Editing a minibinder against Dehalococcoides sorbitol dehydrogenase

The most distinctive residue at this site on Dehalococcoides sorbitol dehydrogenase was a helical leucine in a cysteine-rich stretch. A 94-residue minibinder started with its N-terminus and first helix gathered around that leucine, while its second helix lay across the neighbouring surface. Every structure and verdict here came from prediction, and no affinity was measured.

Target sequence: MKAVLLEKPGELRLAEVVTPYCPKGGVLLKVLCGAICGTDVKMFRRGHRDLEYPRILGHEIAAEVVCSGHPDFEAGCRVQVYPGIACGVCPLCLQGRENLCRKVKIIGFNYDGGLAEYMALPPESLPVGLNIIPEHVSDEEASLAEPLASCIHAQSVCRVGDGDRVLVLGAGPLGLLQAMLARHNGAEQVLVAEVLPERVNGAELASPDGVIDLGKTSLKQGVFDQTGGAGVDVILIASSGVEVGELPFILSPGGRINFFSGLPKDRSELIIDANAVHYQELVINGSYGSTAADNAEALRLIGKGIIPVKRLISRITGISDIEAAFLGVERLDGLKTVIKFHK

Starting binder: MSEEEVFRRLKEIIRKYAEKVARGEASPKEYLKFKYYLHVLVRHMGEERVEELMRVLKKIAGKSEGNYLVFNDAVEVSFEKVEGGYRLRVKVLD

Here is the predicted structure of the unmutated complex.
């Protein structure tokens, strides 16, 4: 089969590899499409903490069951894939934090992913590792359930809810998902900040209450102008180039900052005014990946039309264009790129 | 953690979700957590421990017929006896 194989950092290729067989009690999936994440590009260039080589990449997958040893899944059904395969019984799993399980296998990181014609899931991931795709939901829409699930997880961890003023830093695919989701979670106001002109213009796809063009104003000025000087209750960091030191000063009392993505190793140290955090009772947290329940919820929101993820799909292309697609995502060209593996 | 302690914690987690579902107080995400932990327990525990869980769940379910349980017309749970244990089926009703 054809697969997107990462041999080591910088050595990504479309390769011919052995097609996996159906595991006993597991499933063999025919991949319908896979979306590309910024994390896939990071893995391509610099690696990742959870990455093991060689690796077939891809963790944003919609597929069709070809062979199943599990009664919940018949051949021919379409499924969205939750990439986490946790042990289920460690203290973190028992706390509902299976995404942090120390034995977790992550599809596309330390378990072969879905940027390939076929993928296999072990019985340990079933049934909750697959969500049946509603007939009216496209394969491309369903592949965006995983990135939406990571936003659901982040907003649960930092408690986005009714009456919050929410600032999203970055108008890329994940930033716009965060903005749409914050509205659904009851945010009173949703602001998106971006520096890239095309992404500033594209931020309206999420129907925010305001867009802060960082090419024309400072973040602080833009936030205070749009909030009448009140500041925001939540900052969701969906961009890697953010100056964190000013963020405490644009939060209202009890405000929260969420680190949503990993930073480069040489830029992972941040300077924050501890007195601002102390005197305002601010919370700084992180979120990593998602849970099985987050993925099921994401697909439900997509199926109900509550989160219109189709708006974020800027390119649908074939597996033969994989190198150009990775370069496009790296250059921040458009929004979400989806790869089709058959046809 | 010992297998005994894992079972005790899983049973308590499942009991709490089952009660929320039975009272009509569970969110959509909580139905999926109930399903998730049921599968985890049955995968990791032997026949006797699964049967102990079934006795707990029968006290909470609004309807039961043998090894088939219904929680608030929202979740169906069945335990099929097979060679060496049980096969679990969980259906969240929409």

Each mutant was built on the best design so far, called the parent, and compared with it. Edits were carried forward only when they improved on the parent.

The first mutant had isoleucine in place of Arg9 and leucine in place of Tyr37. Arg9, on the binder's first helix, had rested against target Leu94, and Tyr37, on the second, had hydrogen-bonded to the backbone of target Cys93 and Gly96. The edits yielded a binder predicted to grip the target less firmly than the parent. Ile9 still met Leu94, but Leu37 only grazed it, and binder Met1 lost touch with it. Leucine has no hydroxyl, so the missing hydrogen bonds were a likely cause, though neither edit was tested alone.

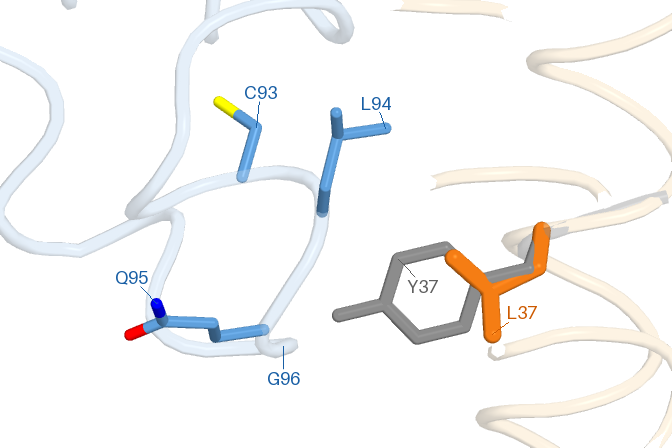
Leucine (orange) in place of binder Tyr37 (gray), with target Cys93, Leu94, Gln95 and Gly96 in blue. In every panel, a dashed line is a polar contact in that particular model; the description keeps to bonds found in a majority of the models.

Next came alanine in place of Arg9 and phenylalanine in place of Lys33. Arg9 had lain on target Leu94, while Lys33, on the second helix, had formed a salt bridge with target Glu98, hydrogen-bonded to the Gly96 backbone and touched Ala293. This mutant was expected to bind less avidly than the parent. Ala9 hardly reached Leu94, and Phe33 kept only Ala293. Binder Tyr36 also lost target Glu98, although binder Arg89 gained a hydrogen bond to the target's Pro71 backbone. Either thinner cover on Leu94 or the lost polar contacts could have been responsible.

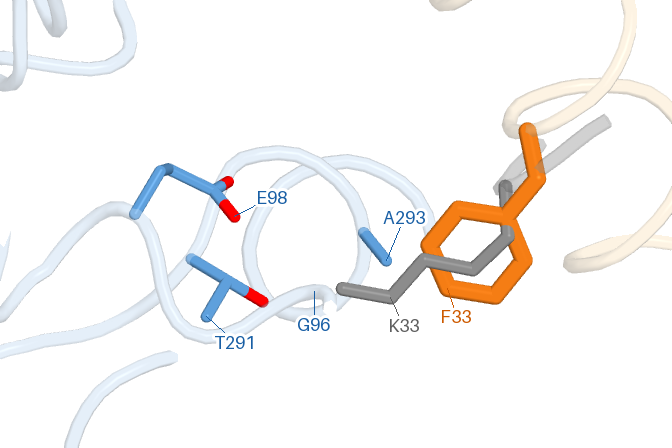
Phenylalanine in place of binder Lys33, with target Gly96, Glu98, Thr291 and Ala293.

Isoleucine was then tried in place of His39, a second-helix residue that had leaned on target Pro127. The prediction suggested that this might render the binder less potent at binding than the parent. Ile39 still touched Pro127, so the contacts did not explain the result. Possibly a flat ring suited the proline better than a branched aliphatic group did.

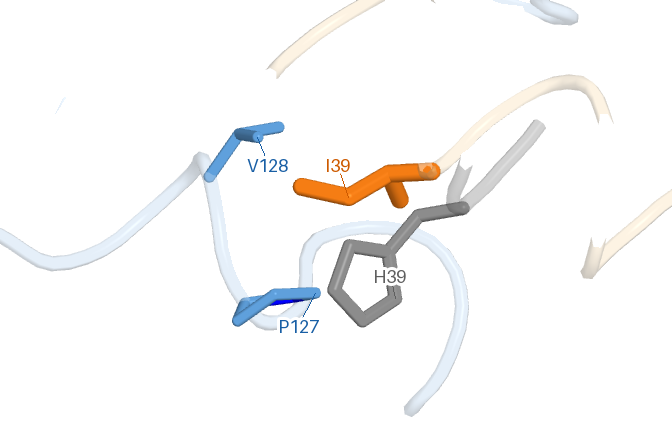
Isoleucine in place of binder His39, with target Pro127 and Val128.

One helical turn further along, tyrosine went in place of Arg43, which had lain against target Glu124. Set against the parent, predicted binding was weaker. Tyr43 kept that contact, leaving no obvious loss to blame, but a flexible, positive side chain may have been a better neighbour for the glutamate than a neutral ring.

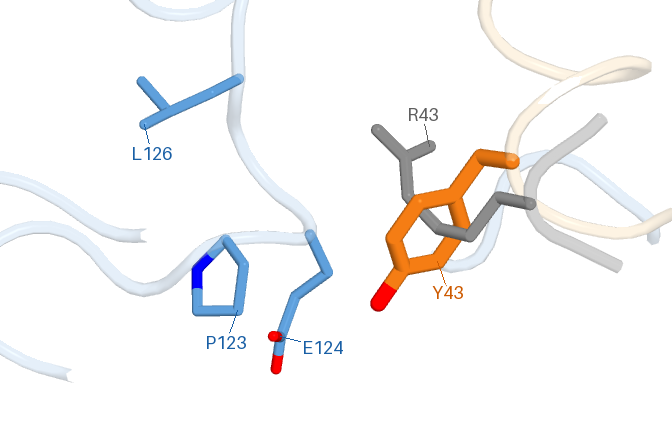
Tyrosine in place of binder Arg43, with target Pro123, Glu124 and Leu126.

At the binder's N-terminus, phenylalanine went in place of Met1, which had touched target Pro91 and Leu94. The edit was computed to be binding-neutral and was not kept. Phe1 met the same residues, suggesting that either hydrophobic side chain could cover this patch.

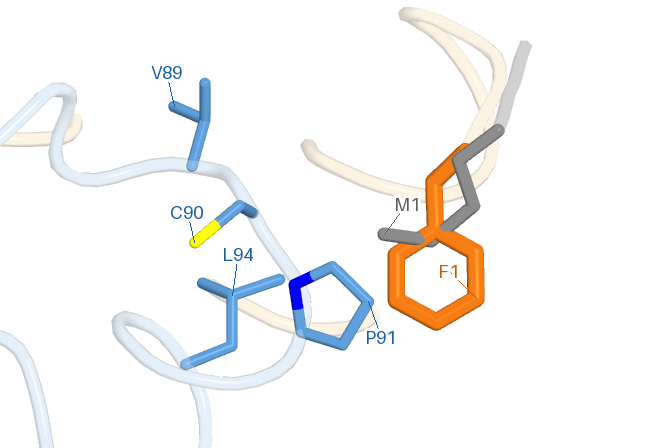
Phenylalanine in place of binder Met1, with target Val89, Cys90, Pro91 and Leu94.

Another mutant had asparagine in place of Tyr36 and arginine in place of Tyr37, in the middle of the second helix. Tyr36 had pressed against target Glu98 and Val128, and Tyr37 had bonded to the backbone of target Cys93 and Gly96. The pair yielded a binder predicted to grip far less firmly than the parent. It could not be placed reliably on the target, so its contacts were unknown. Removing both rings probably cost packing and hydrogen bonds together, but their shares could not be separated.

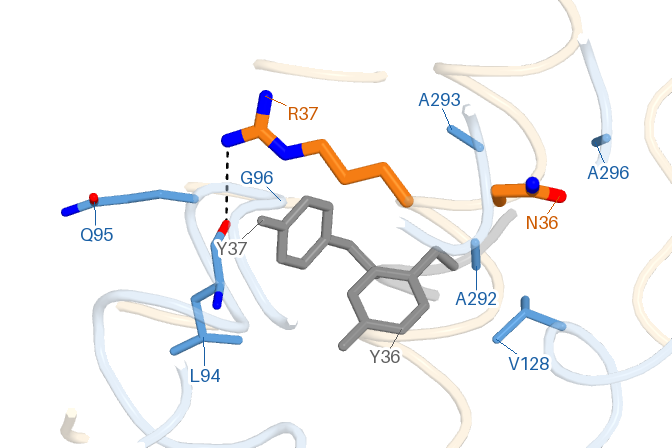
Asparagine and arginine in place of binder Tyr36 and Tyr37, with target residues including Leu94, Gly96, Val128 and Ala292.

Near the start of the second helix, isoleucine went in place of Lys29, which had touched target Ala293 and formed a salt bridge with Asp294. This mutant was expected to bind more avidly than the parent, and it became the new parent. Ile29 gave up the salt bridge and settled against target Ala293 and Glu297. An exposed salt bridge often earns little because water competes for both charges, so compact nonpolar packing on this target helix was plausibly worth more.

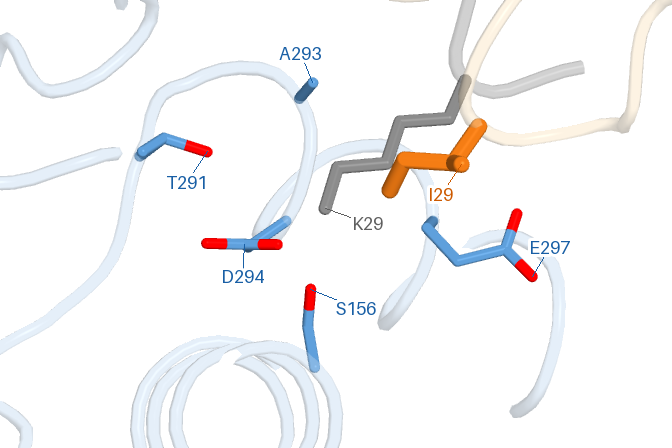
Isoleucine in place of binder Lys29, with target residues including Ala293, Asp294 and Glu297.

On that background came arginine in place of Lys33 and proline in place of Ala61. In this parent Lys33 had touched only target Ala293, and Ala61, in a binder loop, had made no lasting contact. The edits appeared to leave the binder about equally potent in predicted binding, and neither was kept. Arg33 merely brushed target Ala293 and Asp294, and Pro61 found no partner. Elsewhere, binder Ile29 reached target Asp294 and binder Arg43 bonded to the target's Glu124 backbone, while binder Met1 lost target Cys90. These shifts may have cancelled out.

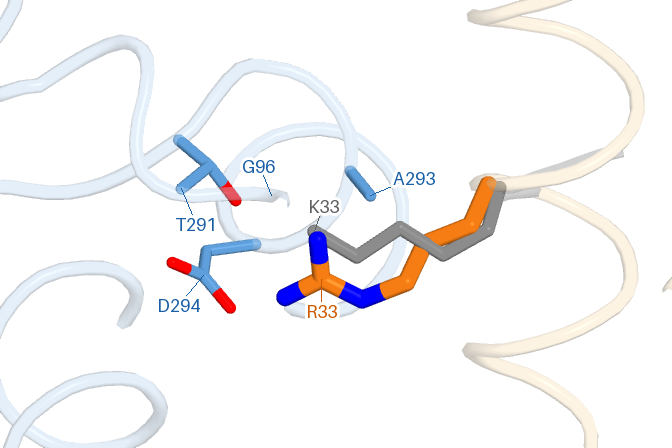
Arginine in place of binder Lys33, with target Gly96, Thr291, Ala293 and Asp294.

Asparagine then went in place of His39, which by now lay against both target Pro127 and Val128. Versus the parent, modelled binding came out weaker. Asn39 kept both neighbours, while target Leu94 gained a contact from binder Tyr37 and lost one from binder Leu10. With nonpolar isoleucine and polar asparagine both falling short, the shape of the histidine ring seemed more important than polarity alone.

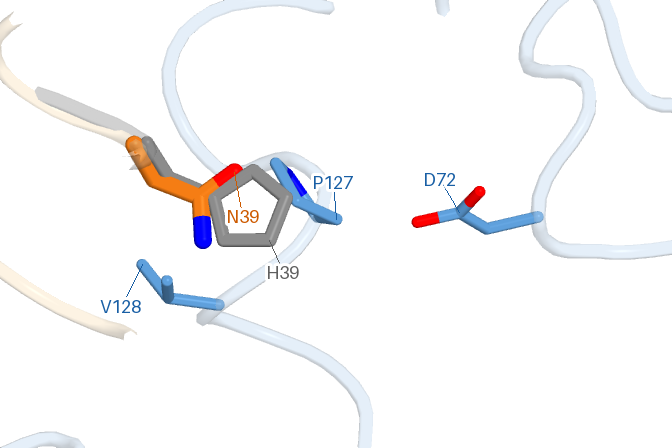
Asparagine in place of binder His39, with target Asp72, Pro127 and Val128.

The following mutant had threonine in place of Pro28 and phenylalanine in place of Met45. Pro28, at the head of the second helix, had touched target Arg300, whereas Met45, in the loop after that helix, had no regular partner on the target. Together the edits were a predicted gain for binding, and both joined Ile29 in the parent. Thr28 still met Arg300, and Phe45 stayed out of the interface. Binder Arg43 gained hydrogen bonds to the backbone of target Cys87 and Glu124, and binder Met1 lost target Cys90. Changes at the two ends may have reseated the helix, but neither edit could be credited alone.

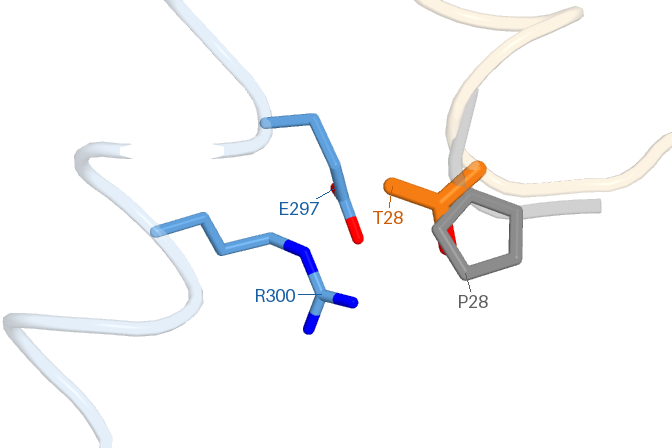
Threonine in place of binder Pro28, with target Glu297 and Arg300.

On the binder's third helix, lysine went in place of Arg49, which had made no persistent contact with the target. This yielded a binder predicted to grip about as firmly as the parent, so Arg49 stayed. Lys49 found no partner either, and conserving a charge outside the interface presumably changed little.

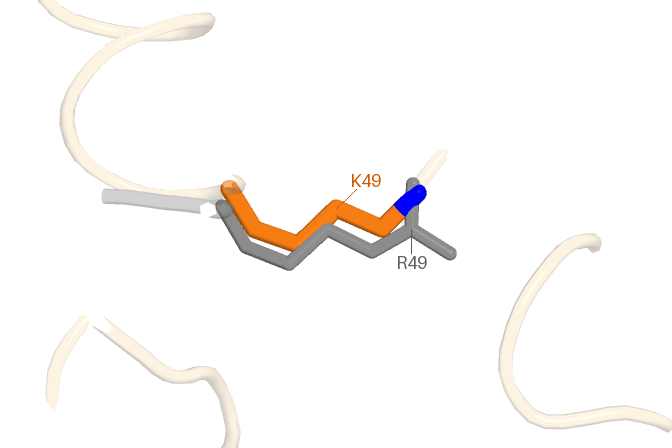
Lysine in place of binder Arg49, with no target residue near enough to draw.

Alanine in place of Arg9 was next paired with lysine in place of Arg87. Arg9 had covered target Leu94, and Arg87, on the binder's fourth strand, had touched target Pro71. The mutant was expected to bind less avidly than the parent. Lys87 held on to Pro71, but Ala9 scarcely reached Leu94. Binder Met1 lost target Pro91, while binder Asp94 gained a salt bridge with target Arg300. Both mutants carrying Ala9 had now fared worse, which pointed to a need for length beside Leu94, although each included a second edit.

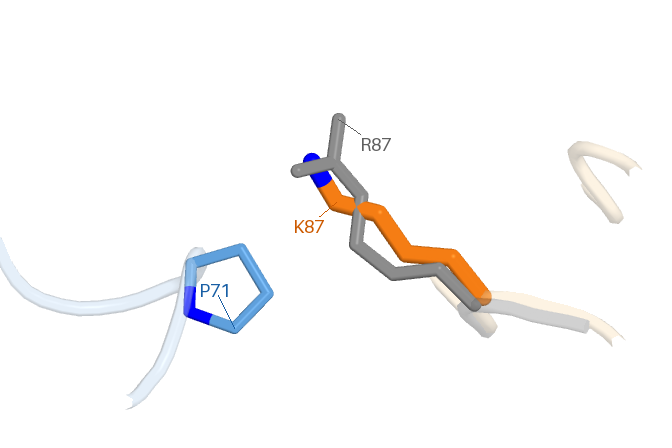
Lysine in place of binder Arg87, with target Pro71.

Another pairing put asparagine in place of His39 and serine in place of Arg89. His39 had rested on target Pro127 and Val128, and Arg89, on the fourth strand, had formed a salt bridge with target Asp72. The prediction was that these edits might render the binder far less potent at binding than the parent. Asn39 kept its neighbours, but Ser89 no longer engaged the target. Binder Lys33 lost target Ala293, and binder Asp94 lost a salt bridge with target Lys304. Asn39 alone had cost less in an earlier parent, so losing the charge pair at Asp72 probably deepened the damage.

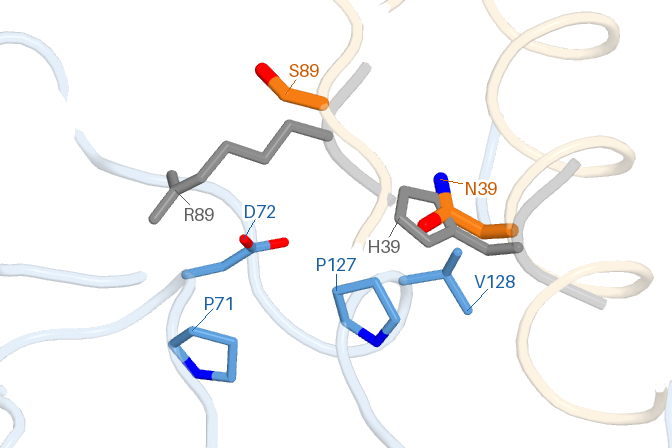
Asparagine and serine in place of binder His39 and Arg89, with target Pro71, Asp72, Pro127 and Val128.

Arginine was then tried in place of Ile29, which had sat against target Ala293 and Glu297. Compared with the parent, computed binding was weaker. Arg29 hydrogen-bonded to target Ser156 and formed a salt bridge with Asp294. Binder Lys33 paired with target Glu98 again, while binder Asp94 lost its bridge to target Lys304. Both lysine and arginine at position 29 had thus reached Asp294 and still trailed isoleucine, supporting the idea that nonpolar packing counted for more here than charge pairing.

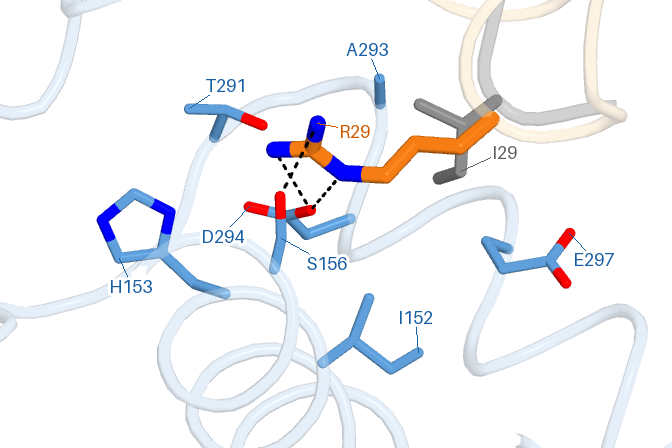
Arginine in place of binder Ile29, with target residues including Ser156, Ala293, Asp294 and Glu297.

Serine went in place of Tyr31, a second-helix residue that had not consistently touched the target. The edit was a modelled gain for binding and was carried into the parent. Ser31 had no target partner either, although binder Asp94 now lay against target Lys304 and binder Lys33 lost target Ala293. The contacts offered no clear explanation, but removing a bulky ring may have let nearby parts of the binder settle differently.

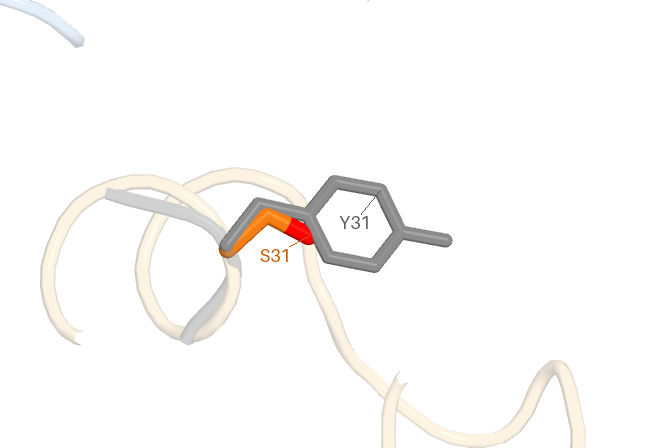
Serine in place of binder Tyr31, with no target residue near enough to draw.

Glycine was tried in place of Met1, which had still been lying on target Pro91 and Leu94. The edit yielded a binder predicted to grip about as firmly as the parent, and it was not kept. Gly1 made no lasting contact. Since neither a ring nor the absence of a side chain had mattered much, this terminal position probably contributed little.

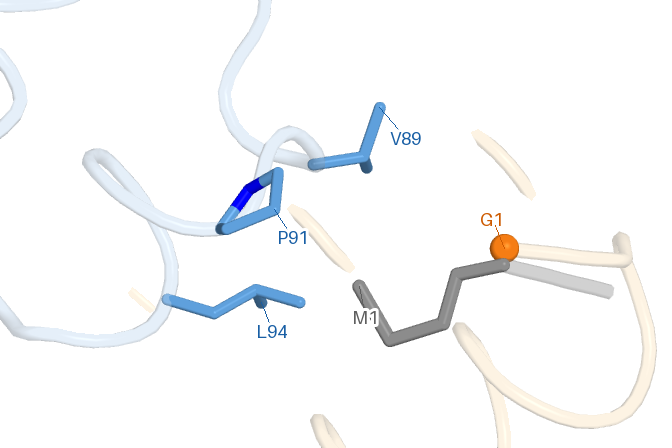
Glycine in place of binder Met1, with target Val89, Pro91 and Leu94.

The best design overall carried threonine in place of Pro28, isoleucine in place of Lys29, serine in place of Tyr31 and phenylalanine in place of Met45. Its predicted binding was far better than that of the starting design, and its interface was modelled with confidence.

Final binder: MSEEEVFRRLKEIIRKYAEKVARGEASTIESLKFKYYLHVLVRHFGEERVEELMRVLKKIAGKSEGNYLVFNDAVEVSFEKVEGGYRLRVKVLD

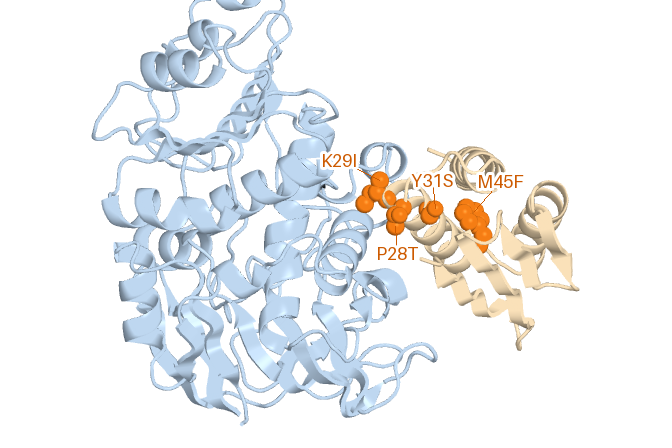
The whole final complex, with the target in pale blue, the binder in pale orange and the side chains that differ from the start as orange spheres.

Taken together, the predictions favored a binder whose second helix carried the interface. That meant tyrosine at 36 against target Glu98, Val128 and Ala292, and tyrosine at 37 bonding to the backbone of target Cys93 and Gly96, though both were tested only in paired edits. It also meant histidine at 39 on target Pro127 and Val128, arginine at 43 beside target Glu124, and nonpolar isoleucine at 29 against target Glu297. Around that helix, paired edits suggested keeping a long side chain at 9 over target Leu94 and arginine at 89 opposite target Asp72. Serine at 31 was favored despite making no steady contact, and Thr28 and Phe45 were favored as a pair.

The predictions argued against a long positive side chain at binder position 29, isoleucine or asparagine at 39, and tyrosine at 43. They were least favorable when both central tyrosines were replaced, or when His39 and Arg89 were lost together. Binder positions 1 and 49 tolerated everything tried there.